A nanobody against a bacterial C_GCAxxG_C_C family protein

This site on a bacterial C_GCAxxG_C_C family protein posed a mixed chemical problem. Exposed proline, tryptophan and methionine offered greasy surfaces, but among them lay charged side chains and loop backbone, which are costly to bury without polar partners. Every structure and outcome here came from computer prediction, and none was measured in an assay.

Target sequence: MDAKKAVKRHLMRGSCCSEALIRFGLELLQEDEDERLTSAASALCNGMFSGGVCGGLTGGCLLLGMVDRSAAPELCQEFCEWFEVTFASQYASIHCRDILGEDPWNKIERCQPMIMEIADKCQELLVEHGLIEEVEG

Starting nanobody: QVQLVESGGGLVQPGGSLRLSCVDSRSNFRVLQSNWYRQAPGKERELVAALNDGGNTGYADSVKGRFTISRDNAKNTVYLQMRDLKPEDTAVYYCNLDYSSREDIDPWGQGTQVTVSS

Structure prediction before any mutation:
Amino acid sequence: MDAKKAVKRHLMRGSCCSEALIRFGLELLQEDEDERLTSAASALCNGMFSGGVCGGLTGGCLLLGMVDRSAAPELCQEFCEWFEVTFASQYASIHCRDILGEDPWNKIERCQPMIMEIADKCQELLVEHGLIEEVEG
Amino acid sequence: QVQLVESGGGLVQPGGSLRLSCVDSRSNFRVLQSNWYRQAPGKERELVAALNDGGNTGYADSVKGRFTISRDNAKNTVYLQMRDLKPEDTAVYYCNLDYSSREDIDPWGQGTQVTVSS
């Protein structure tokens, strides 16, 4: 599916970073909404509401884990390596407080595009590992 | 329970001014960032102005120098002062607040219509 468009839709409807990724994951798996899961995921948003580790990074790991527990260690290692090369090198940190910095526009210029790329990368990894089928449509 | 109420929109001529208000009824939460978005018919909702809790502001290129975001913490109200309005500013304007703690709230109010036409 168009992962970037799907997760952006969840963000614009009020889901925060990690929560939006989990809602995308449920949609990707063609599963119903799961309030306990999305509520739990929301606790990782905004660096656990303390400016800690990016909710896109932790949310991406949750997404990969919810699809296949046994594959999660390898998938998360690949995903985290990709995240560090792609974003952490650019922003000099994996922490929400540092990625957002002091410019209020970074929410749109950095975080929203980053979450969209994370959704796309997670889908790519899942397809490459044969855990989901890529649907043409 | 908690809601954002936008007001101050209307019909104005090009070059006119409007001041939008957004009243936040939630007084118990620290606001990390106040935002104004707008959505024109058939377009995606776009960020127009933002103000963080450190006092830093940001604006879309299309409105820089014409729009000013501010906040009155005593009234829990966020403002968008719009000057030199143009037809392309026609949209529904929404406020949106980022809080330091998570709550189950609708992030969007009803919005306030701004129409700029001669």
């Amino acid at each position: 599916m168009d992962a970037k468009k799907a997760v952006k839709r969840h963000l614009m409807r009020g889901s925060c970073c990690s929560e939006a990724l989990i809602r995308f994951g449920l949609e990707l798996l063609q599963e119903d909404e799961d309030e306990r899961l999305t509520s739990a995921a929301s606790a990782l948003c905004n660096g656990m509401f303390s400016g800690g580790v990016c909710g896109g990074l932790t949310g991406g790991c949750l997404l990969l884990g919810m699809v296949d527990r046994s594959a999660a260690p390898e998938l998360c290692q690949e995903f985290c390596e990709w995240f560090e090369v792609t974003f952490a090198s650019q922003y000099a940190s994996i922490h929400c407080r540092d990625i957002l910095g002091e410019d209020p526009w970074n929410k749109i210029e950095r975080c929203q595009p980053m979450i969209m790329e994370i959704a796309d990368k997670c889908q790519e990894l899942l397809v490459e590992h044969g855990l989901i089928e890529e649907v043409e449509g | 329970q908690v809601q954002l109420v936008e007001s101050g929109g209307g019909l104005v001529q090009p070059g006119g001014s409007l001041r939008l208000s957004c009243v936040d009824s939630r007084s118990n939460f620290r606001v990390l960032q106040s935002n104004w978005y707008r959505q024109a018919p058939g377009k995606e909702r776009e960020l127009v102005a933002a103000l963080n809790d450190g006092g830093n502001t940001g604006y879309a290129d299309s409105v820089k120098g014409r729009f000013t975001i501010s906040r009155d913490n005593a009234k829990n109200t966020v403002y968008l002062q719009m000057r030199d309005l143009k037809p392309e500013d026609t949209a529904v304007y929404y406020c949106n607040l980022d809080y330091s703690s998570r709550e189950d709230i609708d992030p969007w109010g009803q919005g306030t219509q701004v129409t700029v036409s001669s």

Numbering runs sequentially along each chain, not by an antibody scheme. At the start, the binder's CDR2 and nearby framework covered target Pro104, Trp105 and Ile108, other framework residues met target Met12, and CDR3 formed salt bridges with target Glu19 and Lys107.

Round 1. The G54R variant was predicted to keep the affinity of the running best, at this point the starting design. In CDR2, Gly54 had made no lasting contact, whereas arginine formed a salt bridge with target Glu102. An exposed ion pair may earn little because water already satisfies both charges. The change was not kept.

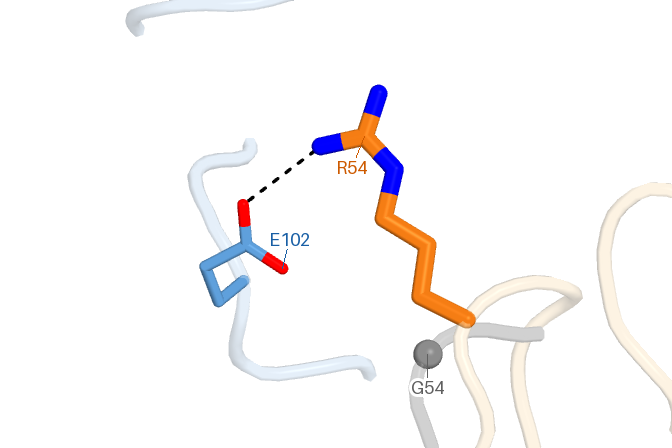
G54R beside target Glu102, with the old side chain in gray, the new one in orange and target residues in blue. These views use one predicted model apiece and draw its polar contacts as dashes; a bond that most other predictions lack is treated as absent in the text.

Round 2. Y59L rendered the binder neither more nor less potent in the model. Tyrosine and leucine both only grazed target Trp105, so this CDR2 ring probably had little to contribute. Tyr59 stayed.

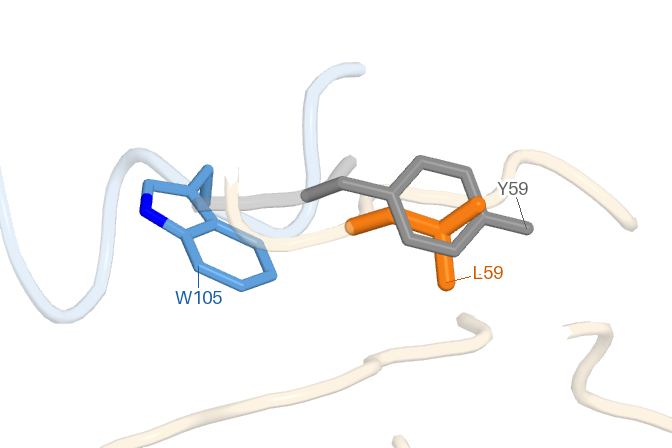
Y59L beside target Trp105.

Round 3. N56Y/S100G, when placed in the running best, favorably shifted predicted binding, and both changes were carried forward. In CDR2, Asn56 had hydrogen-bonded to the backbone of target Glu102; tyrosine both bonded to that residue and lay against it. In CDR3, Ser100 had brushed target Phe49, and glycine also came near Gly14 and Cys16. The pose moved, bringing binder Pro107 against target Arg13 and breaking the salt bridge from binder Glu44 to target Lys8. Broader packing or a more pliable loop could have helped, but neither change was tested alone.

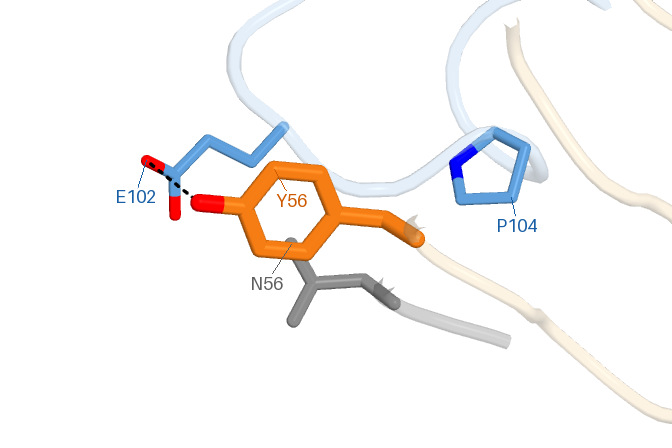
N56Y with target Glu102 and Pro104.

Round 4. The S101G variant was predicted to perform better than the running best and replaced it. Ser101 in CDR3 gave up a hydrogen bond to target Ser42, and glycine lay lightly along target Gly14, Ser15, Cys16 and Glu19. The backbone of binder Arg102 gained hydrogen bonds to Gly14 and Glu19, and binder Glu103 gained one to target His10. Removing the side chain probably let the loop settle where its neighbors could find partners.

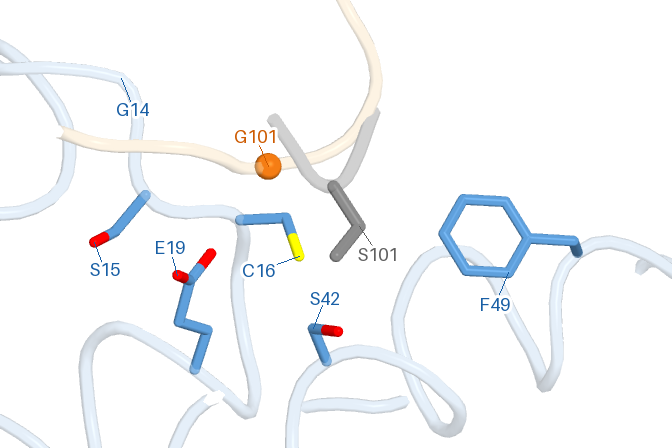
S101G with target Gly14, Ser15, Cys16, Glu19, Ser42 and Phe49.

Round 5. In this model, I105E appeared to leave the binder worse at binding the target, and it was dropped. Ile105 in CDR3 had skimmed target Arg13, while glutamate found no stable partner. Binder Glu103 gained a salt bridge to Arg13, yet the design still declined. The contacts did not explain why.

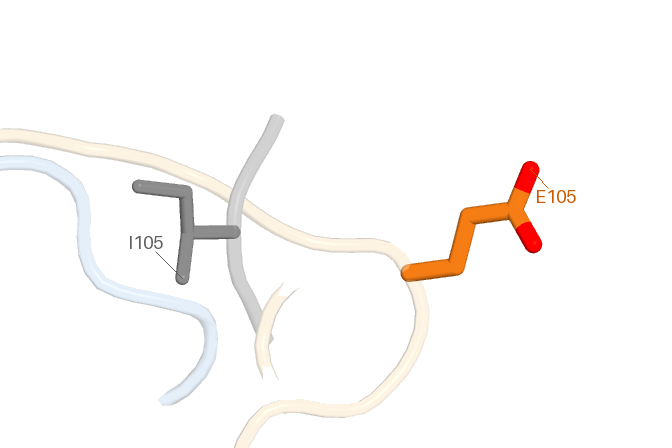
I105E, with the old binder laid onto the new pose and no target residue close enough to draw.

Round 6. The G101R variant was predicted to lose much of its affinity, so Gly101 stayed. Arginine rested on target Phe49 instead of following the stretch from Gly14 to Glu19. Binder Arg102 lost both backbone hydrogen bonds, and binder Glu103 left target His10 and came near the like charge of Glu19. The long side chain seemed to have displaced the loop.

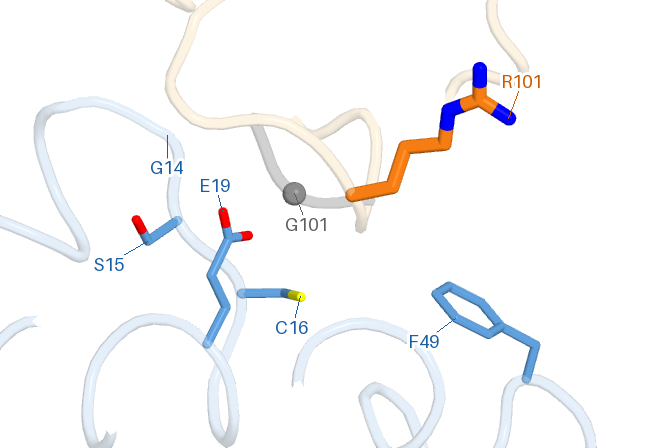
G101R with target Gly14, Ser15, Cys16, Glu19 and Phe49.

Round 7. Y59F left the binder's predicted potency about the same and was not adopted. Phenylalanine made the same glancing contact with target Trp105, suggesting that the tyrosine hydroxyl mattered little.

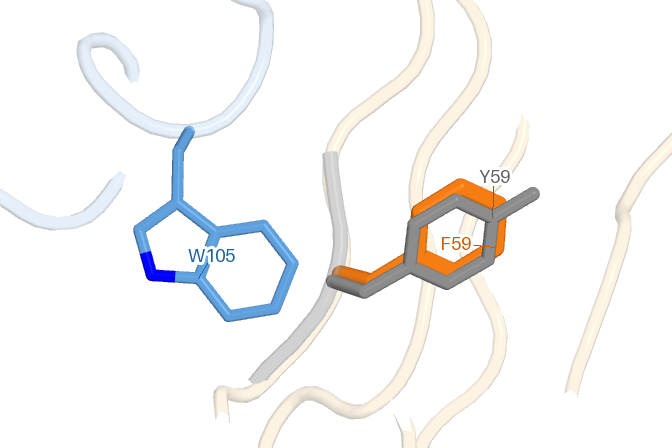
Y59F beside target Trp105.

Round 8. Y56W/T57K, when placed in the running best, left predicted binding where it was, and neither change was kept. Tryptophan still lay against target Glu102 but lacked tyrosine's hydrogen bond. Next door in CDR2, lysine only brushed target Pro104, as threonine had. Unless the changes offset each other, that hydrogen bond was dispensable.

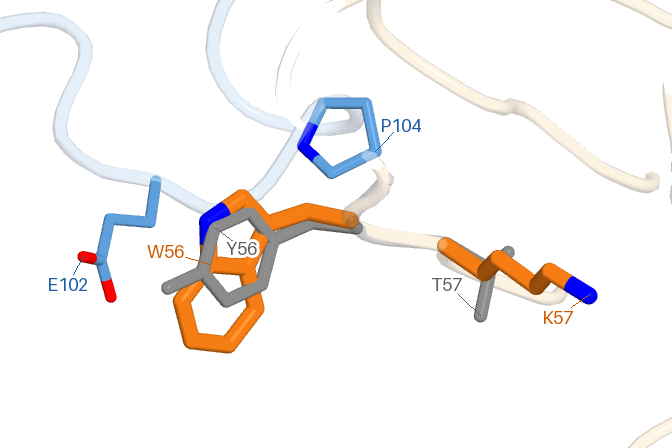
Y56W/T57K with target Glu102 and Pro104.

Round 9. The G58M variant performed far worse than the running best in the prediction and was discarded. Gly58 in CDR2 had sat at the edge of contact with target Pro104 and Trp105; with methionine, the complex could not be modelled reliably. There was probably no room for a long side chain, even a greasy one beside greasy partners.

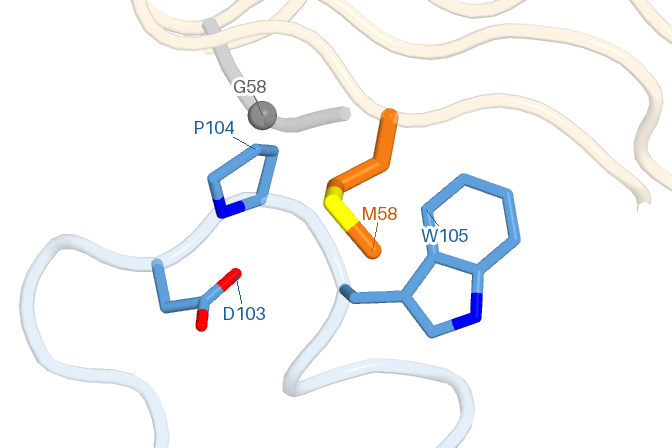
G58M with target Asp103, Pro104 and Trp105.

Round 10. In this model, Y56L/Y59N appeared to leave the binder no better or worse at binding, and the running best stood. Leucine preserved the packing against target Glu102 without a hydrogen bond, and asparagine remained marginal to target Trp105. Binder Ala50 lost its contact with Trp105, and binder Asn52 its bond to the Glu102 backbone, at no evident net cost. Packing seemed the common thread at position 56.

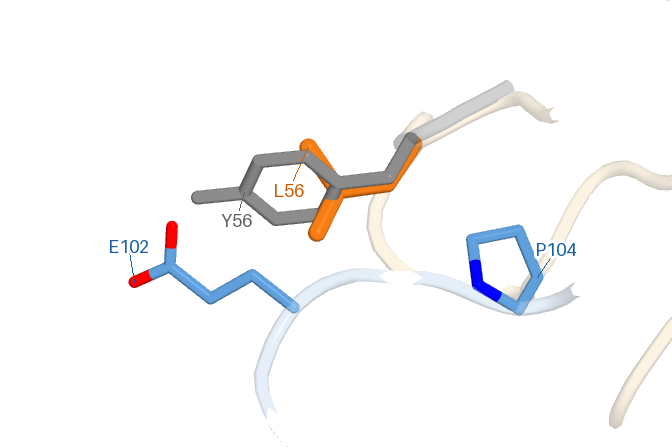
Y56L with target Glu102 and Pro104.

Round 11. The G101Y variant was expected to lose a great deal of affinity and was set aside. Tyrosine made only faint contacts with target Cys16, Glu19 and Phe49. Binder Arg102 lost its backbone bond to target Gly14, and binder Glu103 lost both its bond and its packing with target His10. Since serine, arginine and tyrosine all trailed glycine, the loop probably fitted best with no side chain here.

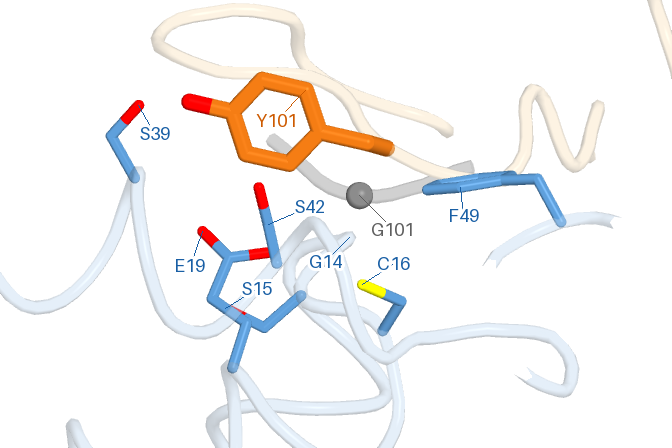
G101Y with target Gly14, Ser15, Cys16, Glu19, Ser39, Ser42 and Phe49.

Round 12. R102G rendered the binder more potent in the model and was carried forward. Arg102 in CDR3 had originally formed a salt bridge with target Glu19, but by now it bonded only through its backbone. Glycine kept the hydrogen bond to Glu19 and lost the one to target Gly14. The contacts alone did not explain the gain; shedding an idle side chain may have eased the loop's fit.

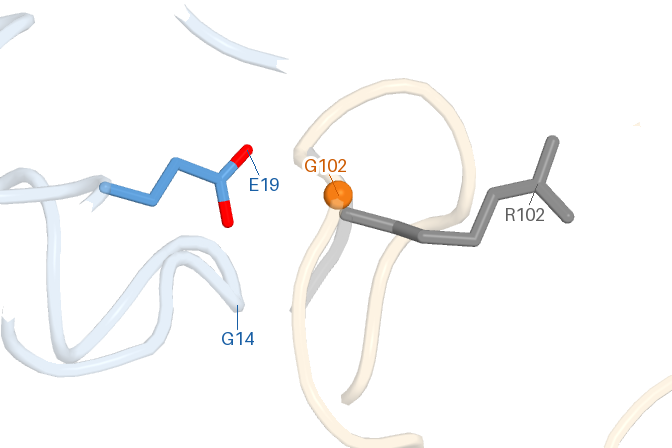
R102G with target Gly14 and Glu19.

Round 13. Q33Y/A50W, when placed in the running best, shifted predicted binding very unfavorably, and both changes were dropped. Gln33 in CDR1 had lain against target Pro104 and hydrogen-bonded to its backbone, while Ala50 in CDR2 had fitted against Pro104 and Trp105. The variant yielded no trustworthy pose. Two large rings may have crowded this patch, but the blame could not be divided.

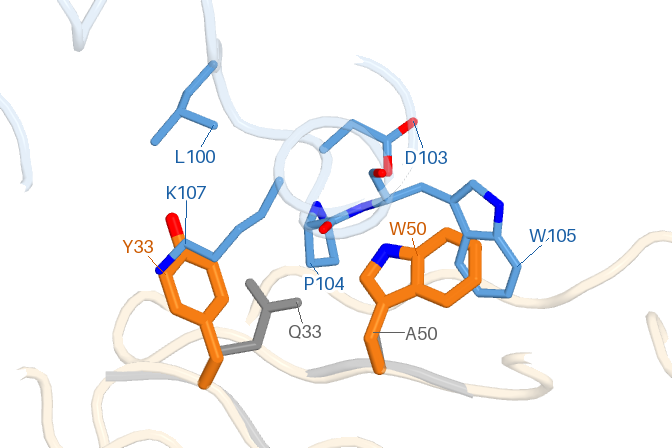
Q33Y/A50W laid onto the earlier design's pose, with target Leu100, Asp103, Pro104, Trp105 and Lys107.

Round 14. The Q33L variant was computed to perform far worse than the running best, so Gln33 stayed. Again no dependable pose emerged. Leucine is close to glutamine in size but cannot donate a side-chain hydrogen bond, which suggested that the amide's bond to the backbone of target Pro104 mattered. Its loss could also account for the previous round.

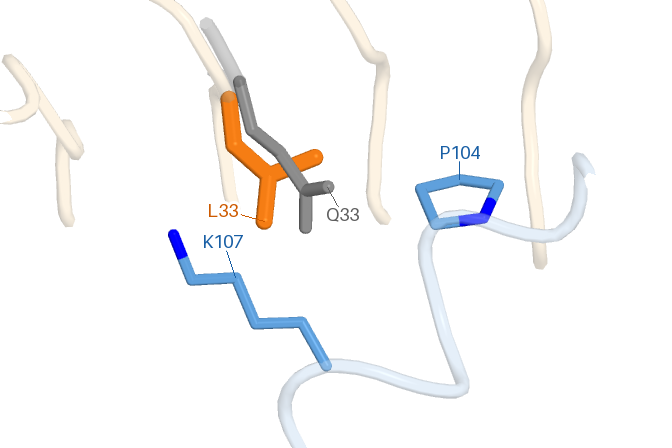
Q33L with target Pro104 and Lys107.

Round 15. In this model, G100D appeared to leave the binder much worse at binding, and it was not kept. Gly100 in CDR3 had lightly touched target Cys16, Asn46 and Phe49, whereas aspartate left the binding mode uncertain. A carboxylate may have been hard to bury beside the phenyl ring, or the loop may have needed glycine's flexibility.

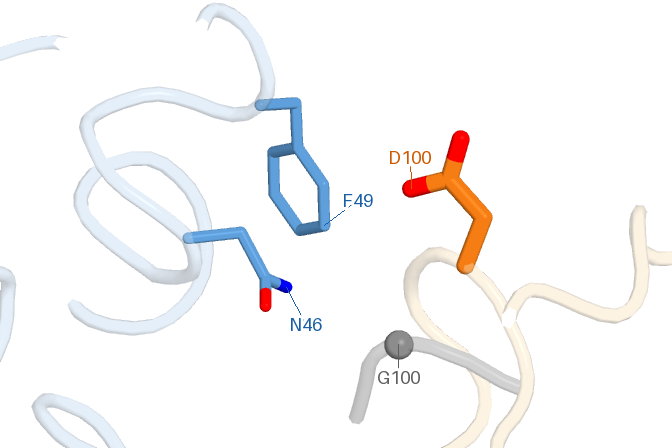
G100D laid onto the earlier design's pose, with target Asn46 and Phe49.

The best design overall came from round 12 and carried N56Y/S100G/S101G/R102G. It was predicted to bind far better than the start, with a confidently modelled interface.

Final nanobody: QVQLVESGGGLVQPGGSLRLSCVDSRSNFRVLQSNWYRQAPGKERELVAALNDGGYTGYADSVKGRFTISRDNAKNTVYLQMRDLKPEDTAVYYCNLDYGGGEDIDPWGQGTQVTVSS

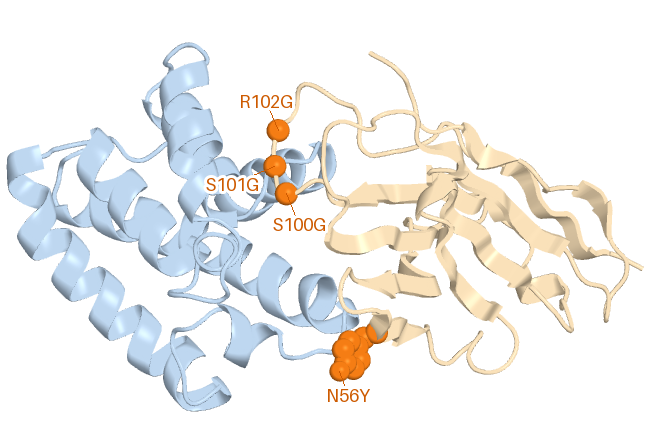
The final complex, with the target in pale blue, the binder in pale orange and side chains that differ from the start as orange spheres.

Around target Pro104 and Trp105, the predictions favored binder Gln33 as a hydrogen-bond donor and glycine at 58. Position 56 accepted aromatic or aliphatic side chains against target Glu102, and position 59 was permissive. Binder Leu47, Ala50, Asn52 and Ala60 completed this patch, with Asp98 paired to target Lys107, Leu32 on target Phe49 and Trp108 on target Met12, though none was tested alone.

In CDR3, the predictions favored glycines at 100 to 102, with the backbone bonding to target Glu19 and binder Glu103 engaging target His10, Arg13, Ser15 and Arg23. They argued against bulk at binder positions 58 and 101, acidic residues at 100 and 105, and giving up the amide at 33, and they offered no reward for an extra salt bridge from position 54.